# Designing an antibody against a Chlorella phytocyanin domain

The target is a phytocyanin domain-containing protein from Chlorella desiccata.

Target sequence: MKFFAIIAALALGERALSAQAAGDHPVEWMVQSYEPMTVPLGHIVTFIWTGNHGIVHIPTEECPTTFADNPDIEILAPESVDGRYVWNADEAGEHWFTCQVGAHCDAGQKIKVIVTA

Starting antibody Fv, numbered sequentially along each chain: VH: DVQLQESGPSLVKPSQTLSLTCSVTGDSKTKSASSWIRKFPGNRLEYMGYVDLLDYTDYNPSLKSRISITRDTSKNQYYLDLNSVTTEDTATYYCANNGQKYWGQGTLVTVSA VL: DIVLTQSPATLSVTPGNSVSLSCRASQSISLLLHWYQQKSHESPRLLIKYADYRMSGIPSRFRGRGRGTRFRLSINSVETEDFGMYFCQQTLRHPKTFGGGTKLEIK

Predicted complex (target, then binder):
Amino acid sequence: MKFFAIIAALALGERALSAQAAGDHPVEWMVQSYEPMTVPLGHIVTFIWTGNHGIVHIPTEECPTTFADNPDIEILAPESVDGRYVWNADEAGEHWFTCQVGAHCDAGQKIKVIVTA
Amino acid sequence: DVQLQESGPSLVKPSQTLSLTCSVTGDSKTKSASSWIRKFPGNRLEYMGYVDLLDYTDYNPSLKSRISITRDTSKNQYYLDLNSVTTEDTATYYCANNGQKYWGQGTLVTVSA
Amino acid sequence: DIVLTQSPATLSVTPGNSVSLSCRASQSISLLLHWYQQKSHESPRLLIKYADYRMSGIPSRFRGRGRGTRFRLSINSVETEDFGMYFCQQTLRHPKTFGGGTKLEIK
């Protein structure tokens, strides 16, 4: 599909199309603290990173003592360099995410995502 | 709210090292990585790099051999060292938090013989 | 490096009218495009993050849109405090890069 043909049509309805397409909430994923983010049910959260990171769903804000063989967590994305991961906000409530690489969680790399019904 | 303030010399001679300090103050709910950005004459902005909360750095490749960004957590300060400067390094230098929501006021550094 | 091309370079407008500023990326940057305002003698001010997320404290007359390679910043009913430089920035690929800016000036 040719990009500029679509862009010409989008130019006429650009404001509406951008607003309608806004269901993606990017997170620039790195070693830092994050404020909670709120997303509507059915939206997506896209974690994007440079450097070496991964994505782990954890039950609370507390960092796990181990990421290997831990039944309380779910590794959603293995560690990789310059990666990305799309999370579907399919369940309302509070969700916590961290990175399993080295000391990243302990250094603050974790985020609360609040999914609203 | 977070406040950032750049400090350092306003005039540096060619071939010397430009050294700047970013002091961070204010009430912060979260700690952020810190970055340096510069604005050249003619309104061109250049992202220089950052240092994260574990002292890992990510530098603009165009500066990689000349740049060092470090931090001192006990003083809540971040530092920029740019080696072997030329007149082309004349710019206003800003420090900012990683999300670039908070910026310092900027400090003009002129490189001149 | 990803090149961001902003157009027009200068945009003259009478207060009360609306404008749209363009930013084009040399390759797709998804939604990782951000807009800054810089008035004379001030530091850059983050207006819009991730293409369309307006930062707290930014007036609703500012709206961002776009995805991929083409992005726009709209300012509805321009006010006198809106004149200055506007920059886009991409953060998807290293090194992060800025556009060359659009100067918004009074007509």

Every structure and binding outcome described here is a computer prediction, not a measurement.

## Around the target's Glu28, Met30 and Gln32

Heavy-chain Ala33 grazes target Met30 and Gln32, and light-chain Asp52 just reaches target Ser18. What do Ala33Pro and Asp52Val do? They give a better predicted binder, which becomes the working design. Pro33 rests against target Gln32 and Val52 against target Ala21. Heavy-chain Lys31 gains a hydrogen bond to target Ser33, as does light-chain Tyr53 to the backbone of target Ala22. Proline may steady its loop while valine adds nonpolar contact, but their contributions cannot be separated.

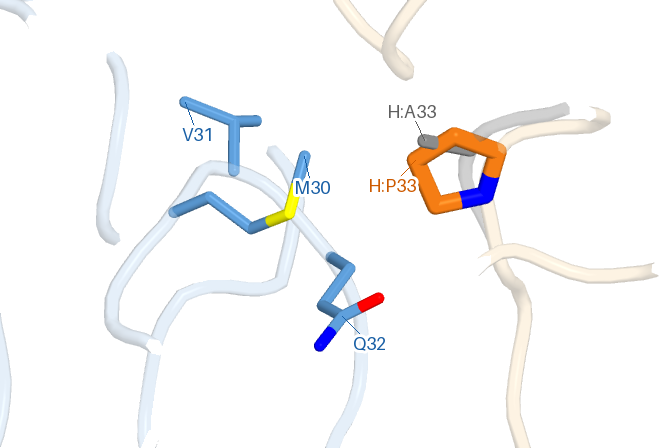
Heavy-chain Ala33Pro, with the old side chain gray, the new one orange, and target Met30, Val31 and Gln32 blue. Throughout, dashed lines are the polar contacts of just the one model drawn; the discussion ignores those that don't recur across predictions.

Heavy-chain Asn98 touches target Met30, while light-chain Tyr50 lies against target Pro26 and Glu28. How do Asn98Met and Tyr50Leu fare? The design is far inferior by the score and is dropped. It has no reliable placement on the target, perhaps because leucine cannot replace the broad aromatic face.

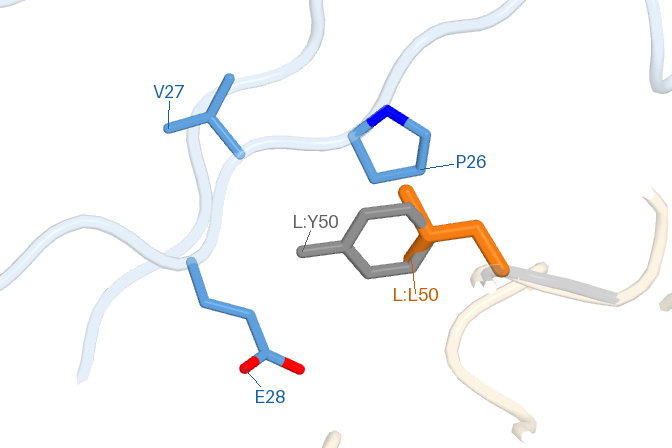
Light-chain Tyr50Leu, overlaid on the earlier pose, near target Pro26 and Glu28.

Heavy-chain Tyr50 and Asn98 both touch target Met30. What follows from Tyr50Arg and Asn98Asp? The predicted effect is strongly negative, and neither is kept. The complex becomes uncertain; charged groups may be poor neighbours for a nonpolar methionine.

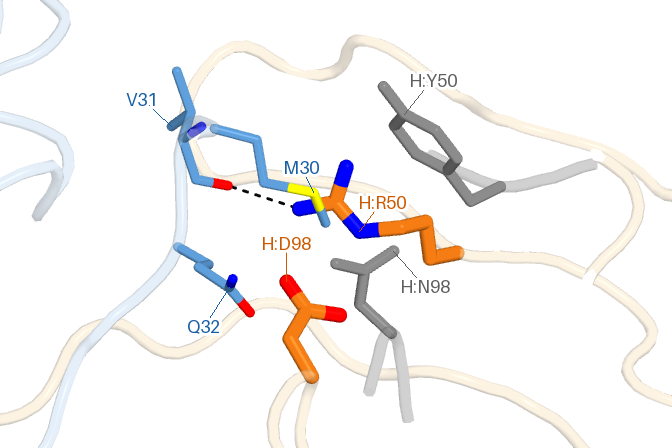
Heavy-chain Asn98Asp and Tyr50Arg near target Met30, Val31 and Gln32.

What about heavy-chain Tyr50Arg with light-chain Tyr50Glu, replacing the first ring at target Met30 and the second at target Pro26 and Glu28? This is a much poorer predicted binder and is set aside. The arginine still touches Met30, but the glutamate keeps only Pro26, and light-chain Tyr53 loses hydrogen bonds to the backbone of target Ala22 and Asp24. Repulsion between the new glutamate and target Glu28 is a plausible cause.

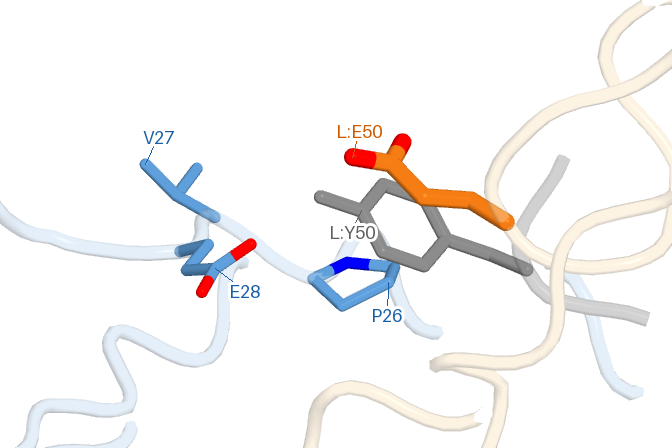
Light-chain Tyr50Glu near target Pro26, Val27 and Glu28.

## Around the target's Asp24 and Pro26

Heavy-chain Ser32 brushes target Gln32, and light-chain Leu31 sits against target Asp24 and Pro26. How do Ser32Gly and Leu31Asp compare with the working design? The pair is far inferior by the score and is discarded. No dependable arrangement emerges. Aspartate may repel target Asp24, and glycine may loosen the heavy-chain loop.

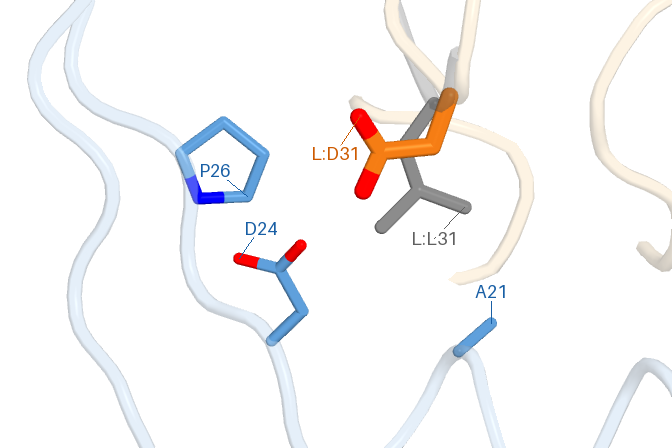
Light-chain Leu31Asp, overlaid on the earlier pose, near target Asp24 and Pro26.

What happens with light-chain Leu31Lys and Val52Leu, where the leucine touches target Asp24 and Pro26 and the valine touches target Ala21? The predicted effect is strongly negative, so the working design stands. The antibody cannot be placed with confidence, suggesting that a charge opposite to Asp24 may not make up for leucine's fit.

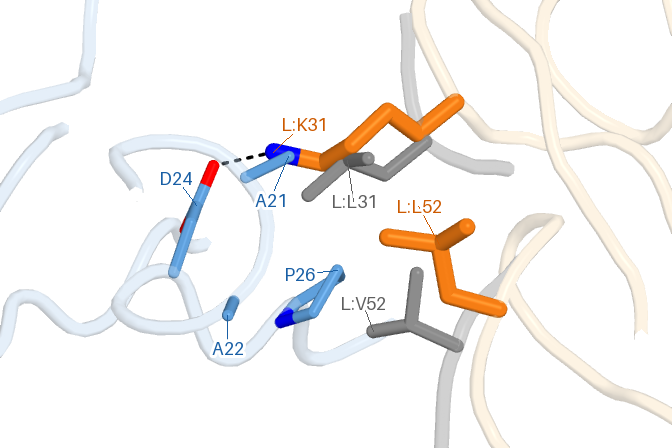
Light-chain Leu31Lys and Val52Leu near target Ala21, Asp24 and Pro26.

Heavy-chain Leu53 contacts target Val31 and Gln32. Light-chain Tyr53 touches target His25 and hydrogen-bonds to the target backbone at Ala21, Ala22 and Asp24. What comes of Leu53Ile with Tyr53Lys? The predicted effect is about neutral, and the working design stays. Ile53 shifts to target Ala107, Lys53 finds no lasting partner, and heavy-chain Thr30 and Asn98 lose contacts. The contacts do not explain why these losses cost so little.

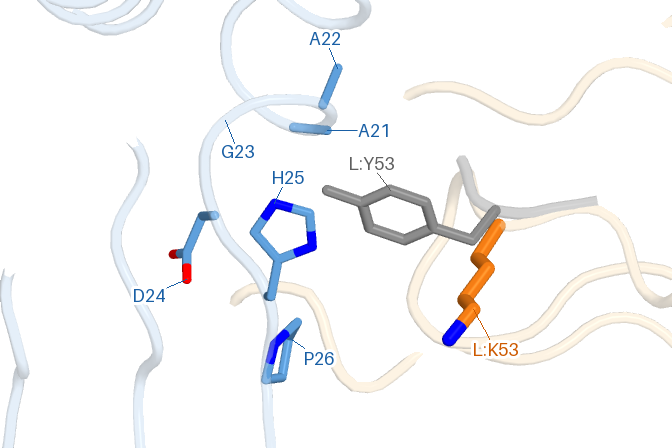
Light-chain Tyr53Lys beside the target stretch from Ala21 to Pro26.

How does the light chain take Leu31Arg and Tyr53His, which alter the packing at target Asp24 and Pro26 and those same backbone hydrogen bonds? The result is a much poorer predicted binder, with no trustworthy pose, and is dropped. Since Tyr53 was just replaced at little cost, the long, charged arginine is the likelier cause.

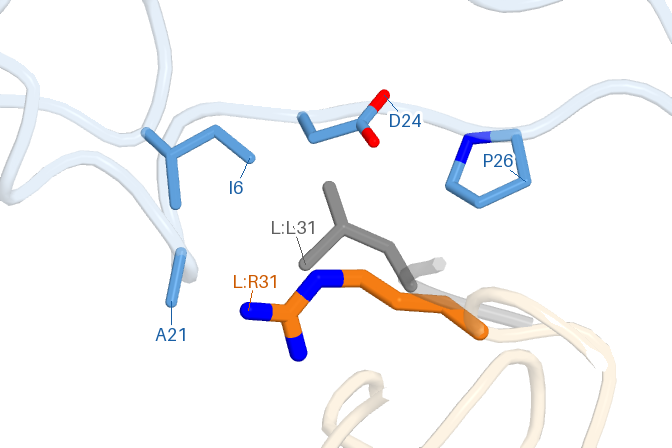
Light-chain Leu31Arg near target Ala21, Asp24 and Pro26.

Light-chain Leu31 covers target Asp24 and Pro26, and its neighbour Leu32 meets target Pro26 and Ile48. What do Leu31Ile and Leu32Phe bring? The design is far inferior by the score and is not kept. Its binding geometry is unresolved. Both positions remain hydrophobic, so reshaping adjacent side chains may be the difficulty in this setting.

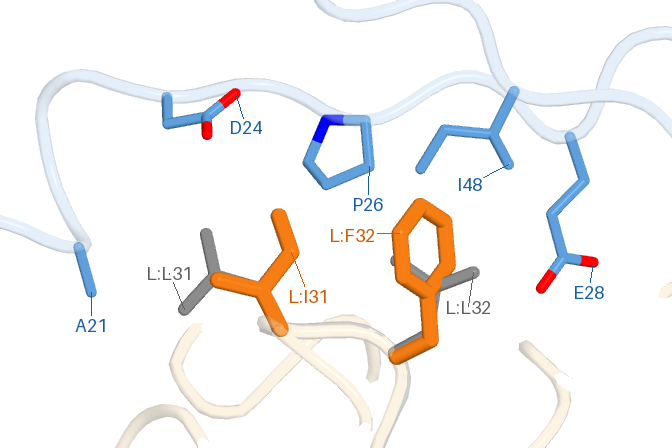
Light-chain Leu32Phe and Leu31Ile, overlaid on the earlier pose, near target Asp24, Pro26, Glu28 and Ile48.

Light-chain Thr91 hydrogen-bonds to target Glu28. What if Thr91Val accompanies light-chain Leu31Ser, at the contact with target Asp24 and Pro26? The predicted effect is strongly negative, and both are discarded. No convincing complex forms. Valine lacks the hydroxyl that can bond to Glu28, and serine offers little packing surface, so either could be responsible.

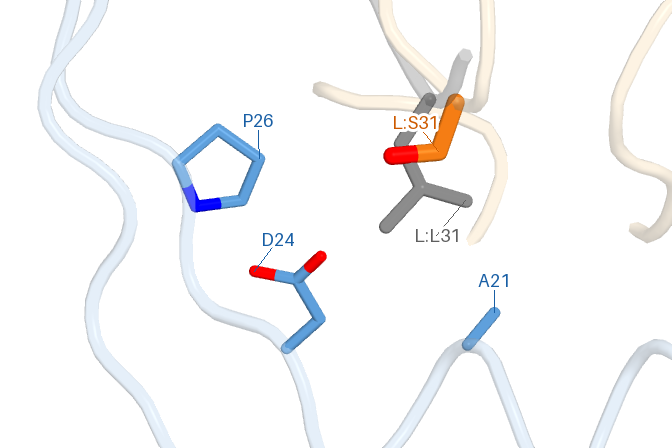
Light-chain Leu31Ser, overlaid on the earlier pose, near target Asp24 and Pro26.

## Around the target's Ile48 and Arg84

Light-chain Leu32 lies on target Pro26 and Ile48, while light-chain Leu92 only skims that isoleucine. Where do Leu32Phe and Leu92Glu lead? This design is superior by the score and becomes the working design. Phe32 spans target Pro26, Glu28, Thr46 and Ile48, and Glu92 forms a salt bridge with target Arg84. Heavy-chain Asp58 gains a hydrogen bond to target Thr50, though some heavy-chain packing at target Met30 and Gln32 is lost. Given phenylalanine's earlier result, the ring may need the salt bridge to hold it in place.

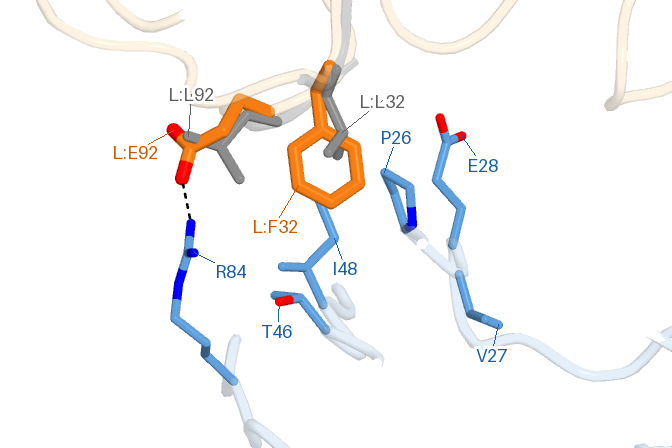
Light-chain Leu32Phe and Leu92Glu, with the old binder overlaid on the new pose, near target Pro26, Glu28, Thr46, Ile48 and Arg84.

Heavy-chain Ser32 lightly touches target Gln32, and light-chain Glu92 pairs with target Arg84. What is the effect of Ser32Gly with Glu92Leu? They make a much poorer predicted binder, with an uncertain pose, and are dropped. Losing the salt bridge is a likely reason, although the glycine has now appeared in two poor designs and may share the blame.

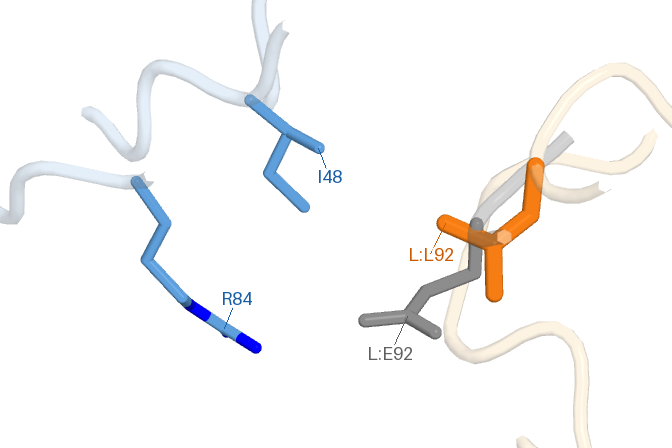
Light-chain Glu92Leu near target Ile48 and Arg84.

## The target's Val31 and His104 patch and its Pro26 strand

Heavy-chain Leu54 nestles among target Val31, Ala103, His104 and Ala107, while light-chain Phe32 covers target Pro26, Glu28, Thr46 and Ile48. How do Leu54Ile and Phe32Ser perform? The design is far inferior by the score and is set aside. It finds no reliable orientation. Serine probably leaves a gap where the ring was, and isoleucine's branching may fit the other patch poorly.

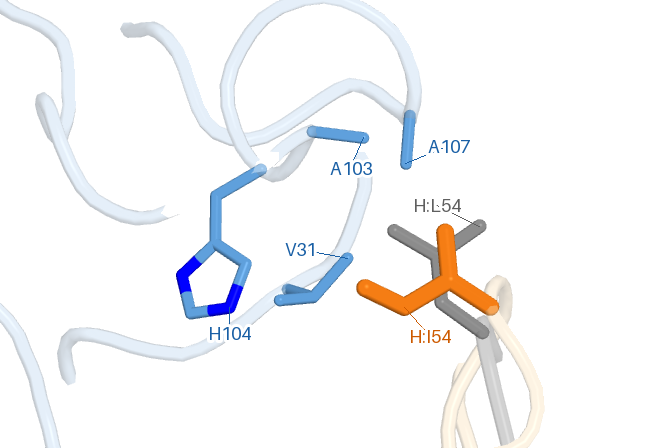
Heavy-chain Leu54Ile near target Val31, Ala103, His104 and Ala107.

Light-chain Tyr50 still rests on target Pro26 and Glu28, but light-chain Val52 now has no consistent contact. What do Tyr50Ile and Val52Arg change? The predicted effect is strongly negative, and neither carries forward. The pose is again doubtful. Every design lacking this tyrosine has fared badly, which suggests that its ring matters.

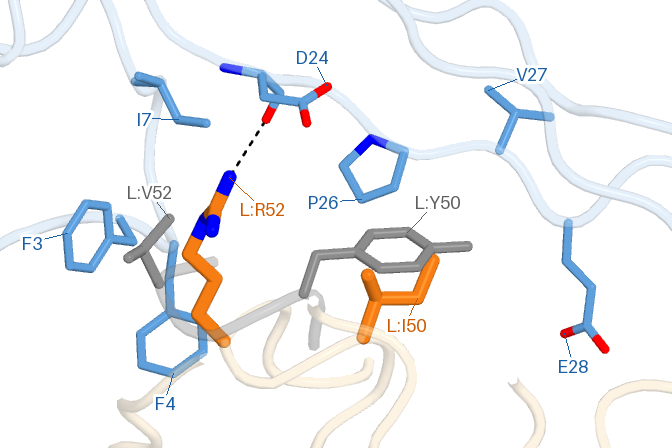
Light-chain Tyr50Ile and Val52Arg with target residues including Asp24, Pro26 and Glu28.

Light-chain Arg54 has no regular target partner, whereas light-chain Leu31 meets target Asp24 and Pro26. What results from Leu31Ile with Arg54Met? This is a poorer predicted binder, so the working design is unchanged. Ile31 keeps the same partners, but light-chain Thr91 loses its packing against target Glu28. Isoleucine may shift the local fit, or Arg54 may matter indirectly.

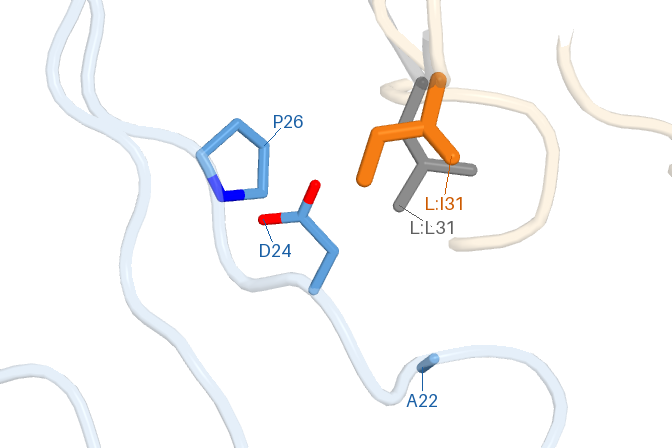
Light-chain Leu31Ile near target Ala22, Asp24 and Pro26.

Heavy-chain Leu53 touches target Val31, and light-chain Leu31 touches target Asp24 and Pro26. What if both turn aromatic, through Leu53Phe and Leu31Tyr? The design is far inferior by the score and is discarded. No credible placement is found, possibly because one or both rings are too bulky.

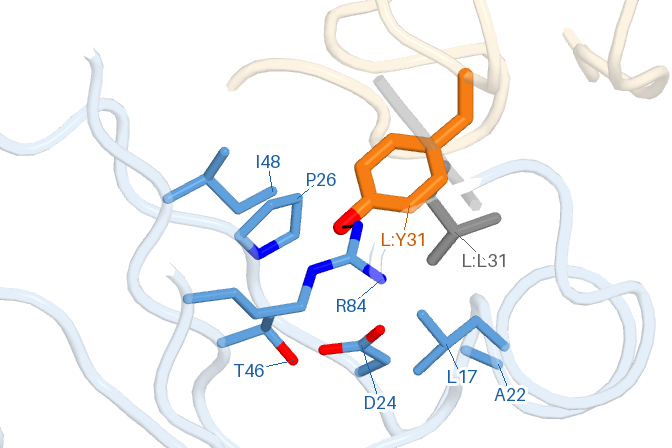
Light-chain Leu31Tyr with target residues including Asp24, Pro26 and Arg84.

Heavy-chain Asn98 lies against target Met30, and light-chain Phe32 stretches from target Pro26 to Ile48. How do Asn98Arg and Phe32Met turn out? They give a much poorer predicted binder and are not retained. The complex is poorly defined. Arginine may crowd Met30, and a flexible methionine may not reproduce the ring's flat surface.

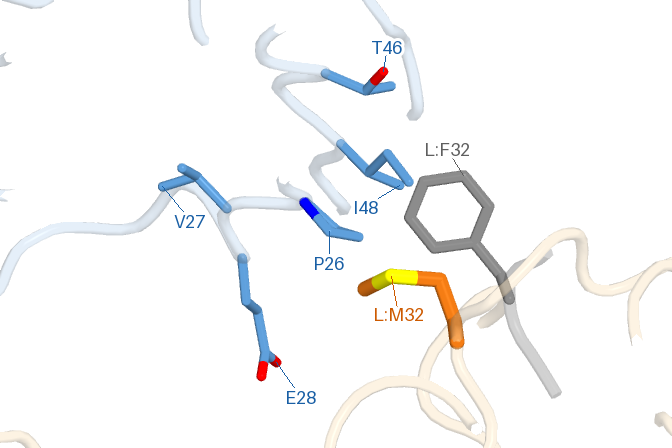
Light-chain Phe32Met near target Pro26, Glu28, Thr46 and Ile48.

Heavy-chain Tyr56 grazes target Gly51, and heavy-chain Asp58 hydrogen-bonds to target Thr50. What follows from Tyr56Glu and Asp58Ile? The predicted effect is positive, and both enter the working design. Glu56 hydrogen-bonds to target His104, while Ile58 and light-chain His94 settle against Thr50. Heavy-chain Leu53 regains target Gln32, though light-chain Tyr53 loses its bond to the backbone of target Asp24. The acid may be better placed beside histidine, with isoleucine suiting threonine's methyl group, but neither mutation is tested alone.

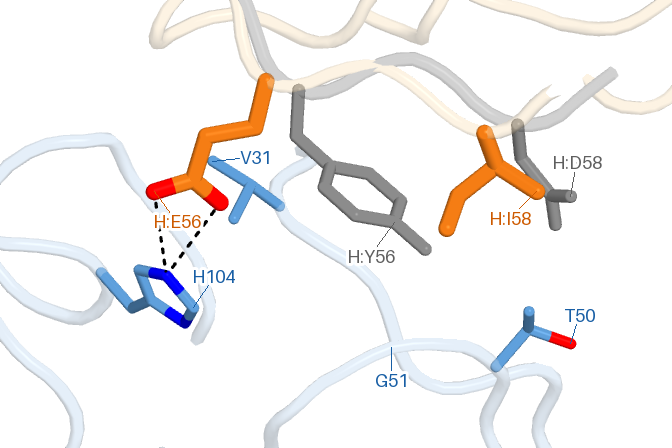
Heavy-chain Asp58Ile and Tyr56Glu near target Thr50, Gly51 and His104.

## The whole interface

This last design is the best overall and a far better predicted binder than the start. It carries heavy-chain Ala33Pro, Tyr56Glu and Asp58Ile, and light-chain Leu32Phe, Asp52Val and Leu92Glu.

Final sequence: VH: DVQLQESGPSLVKPSQTLSLTCSVTGDSKTKSPSSWIRKFPGNRLEYMGYVDLLDETIYNPSLKSRISITRDTSKNQYYLDLNSVTTEDTATYYCANNGQKYWGQGTLVTVSA VL: DIVLTQSPATLSVTPGNSVSLSCRASQSISLFLHWYQQKSHESPRLLIKYAVYRMSGIPSRFRGRGRGTRFRLSINSVETEDFGMYFCQQTERHPKTFGGGTKLEIK

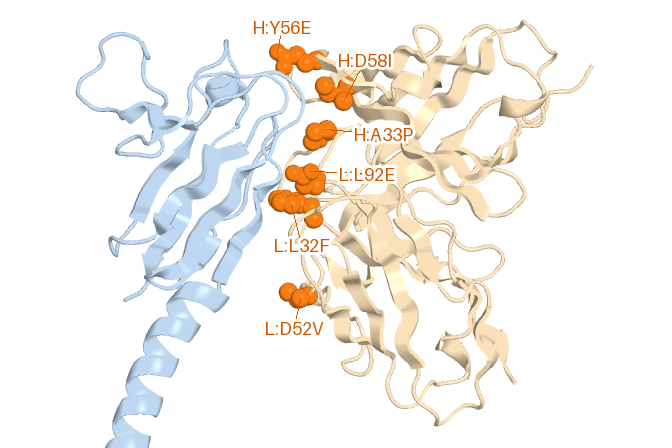
The final complex, with the target pale blue, the binder pale orange and side chains that differ from the start as orange spheres.

What, then, does this target want? Mutations always come in pairs here, so each preference is an inference.

In the light chain, the predictions favor hydrophobic cover for the target strand around Pro26, supplied by Leu31 and the aromatic Phe32 and Tyr50. Polar partners surround it: light-chain His34 and Thr91 hydrogen-bond to target Glu28, and light-chain Arg67 pairs with target Asp24. Light-chain Glu92 is favored alongside Phe32, although its salt bridge to target Arg84 is not among the final model's main contacts.

In the heavy chain, they favor Pro33 against target Met30 and Gln32, and aliphatic Leu53 and Leu54 around target Val31. Heavy-chain Glu56 supplies a hydrogen bond to target His104, and Ile58 a nonpolar surface for target Thr50, while the backbone of heavy-chain Lys31 bonds to target Ser33.

The predictions disfavor designs that replace light-chain Leu31, whether with a charged, small, aromatic or differently branched residue. They also weigh against removing the rings at light-chain positions 32 and 50, replacing heavy-chain Asn98, or introducing heavy-chain Gly32 or Arg50.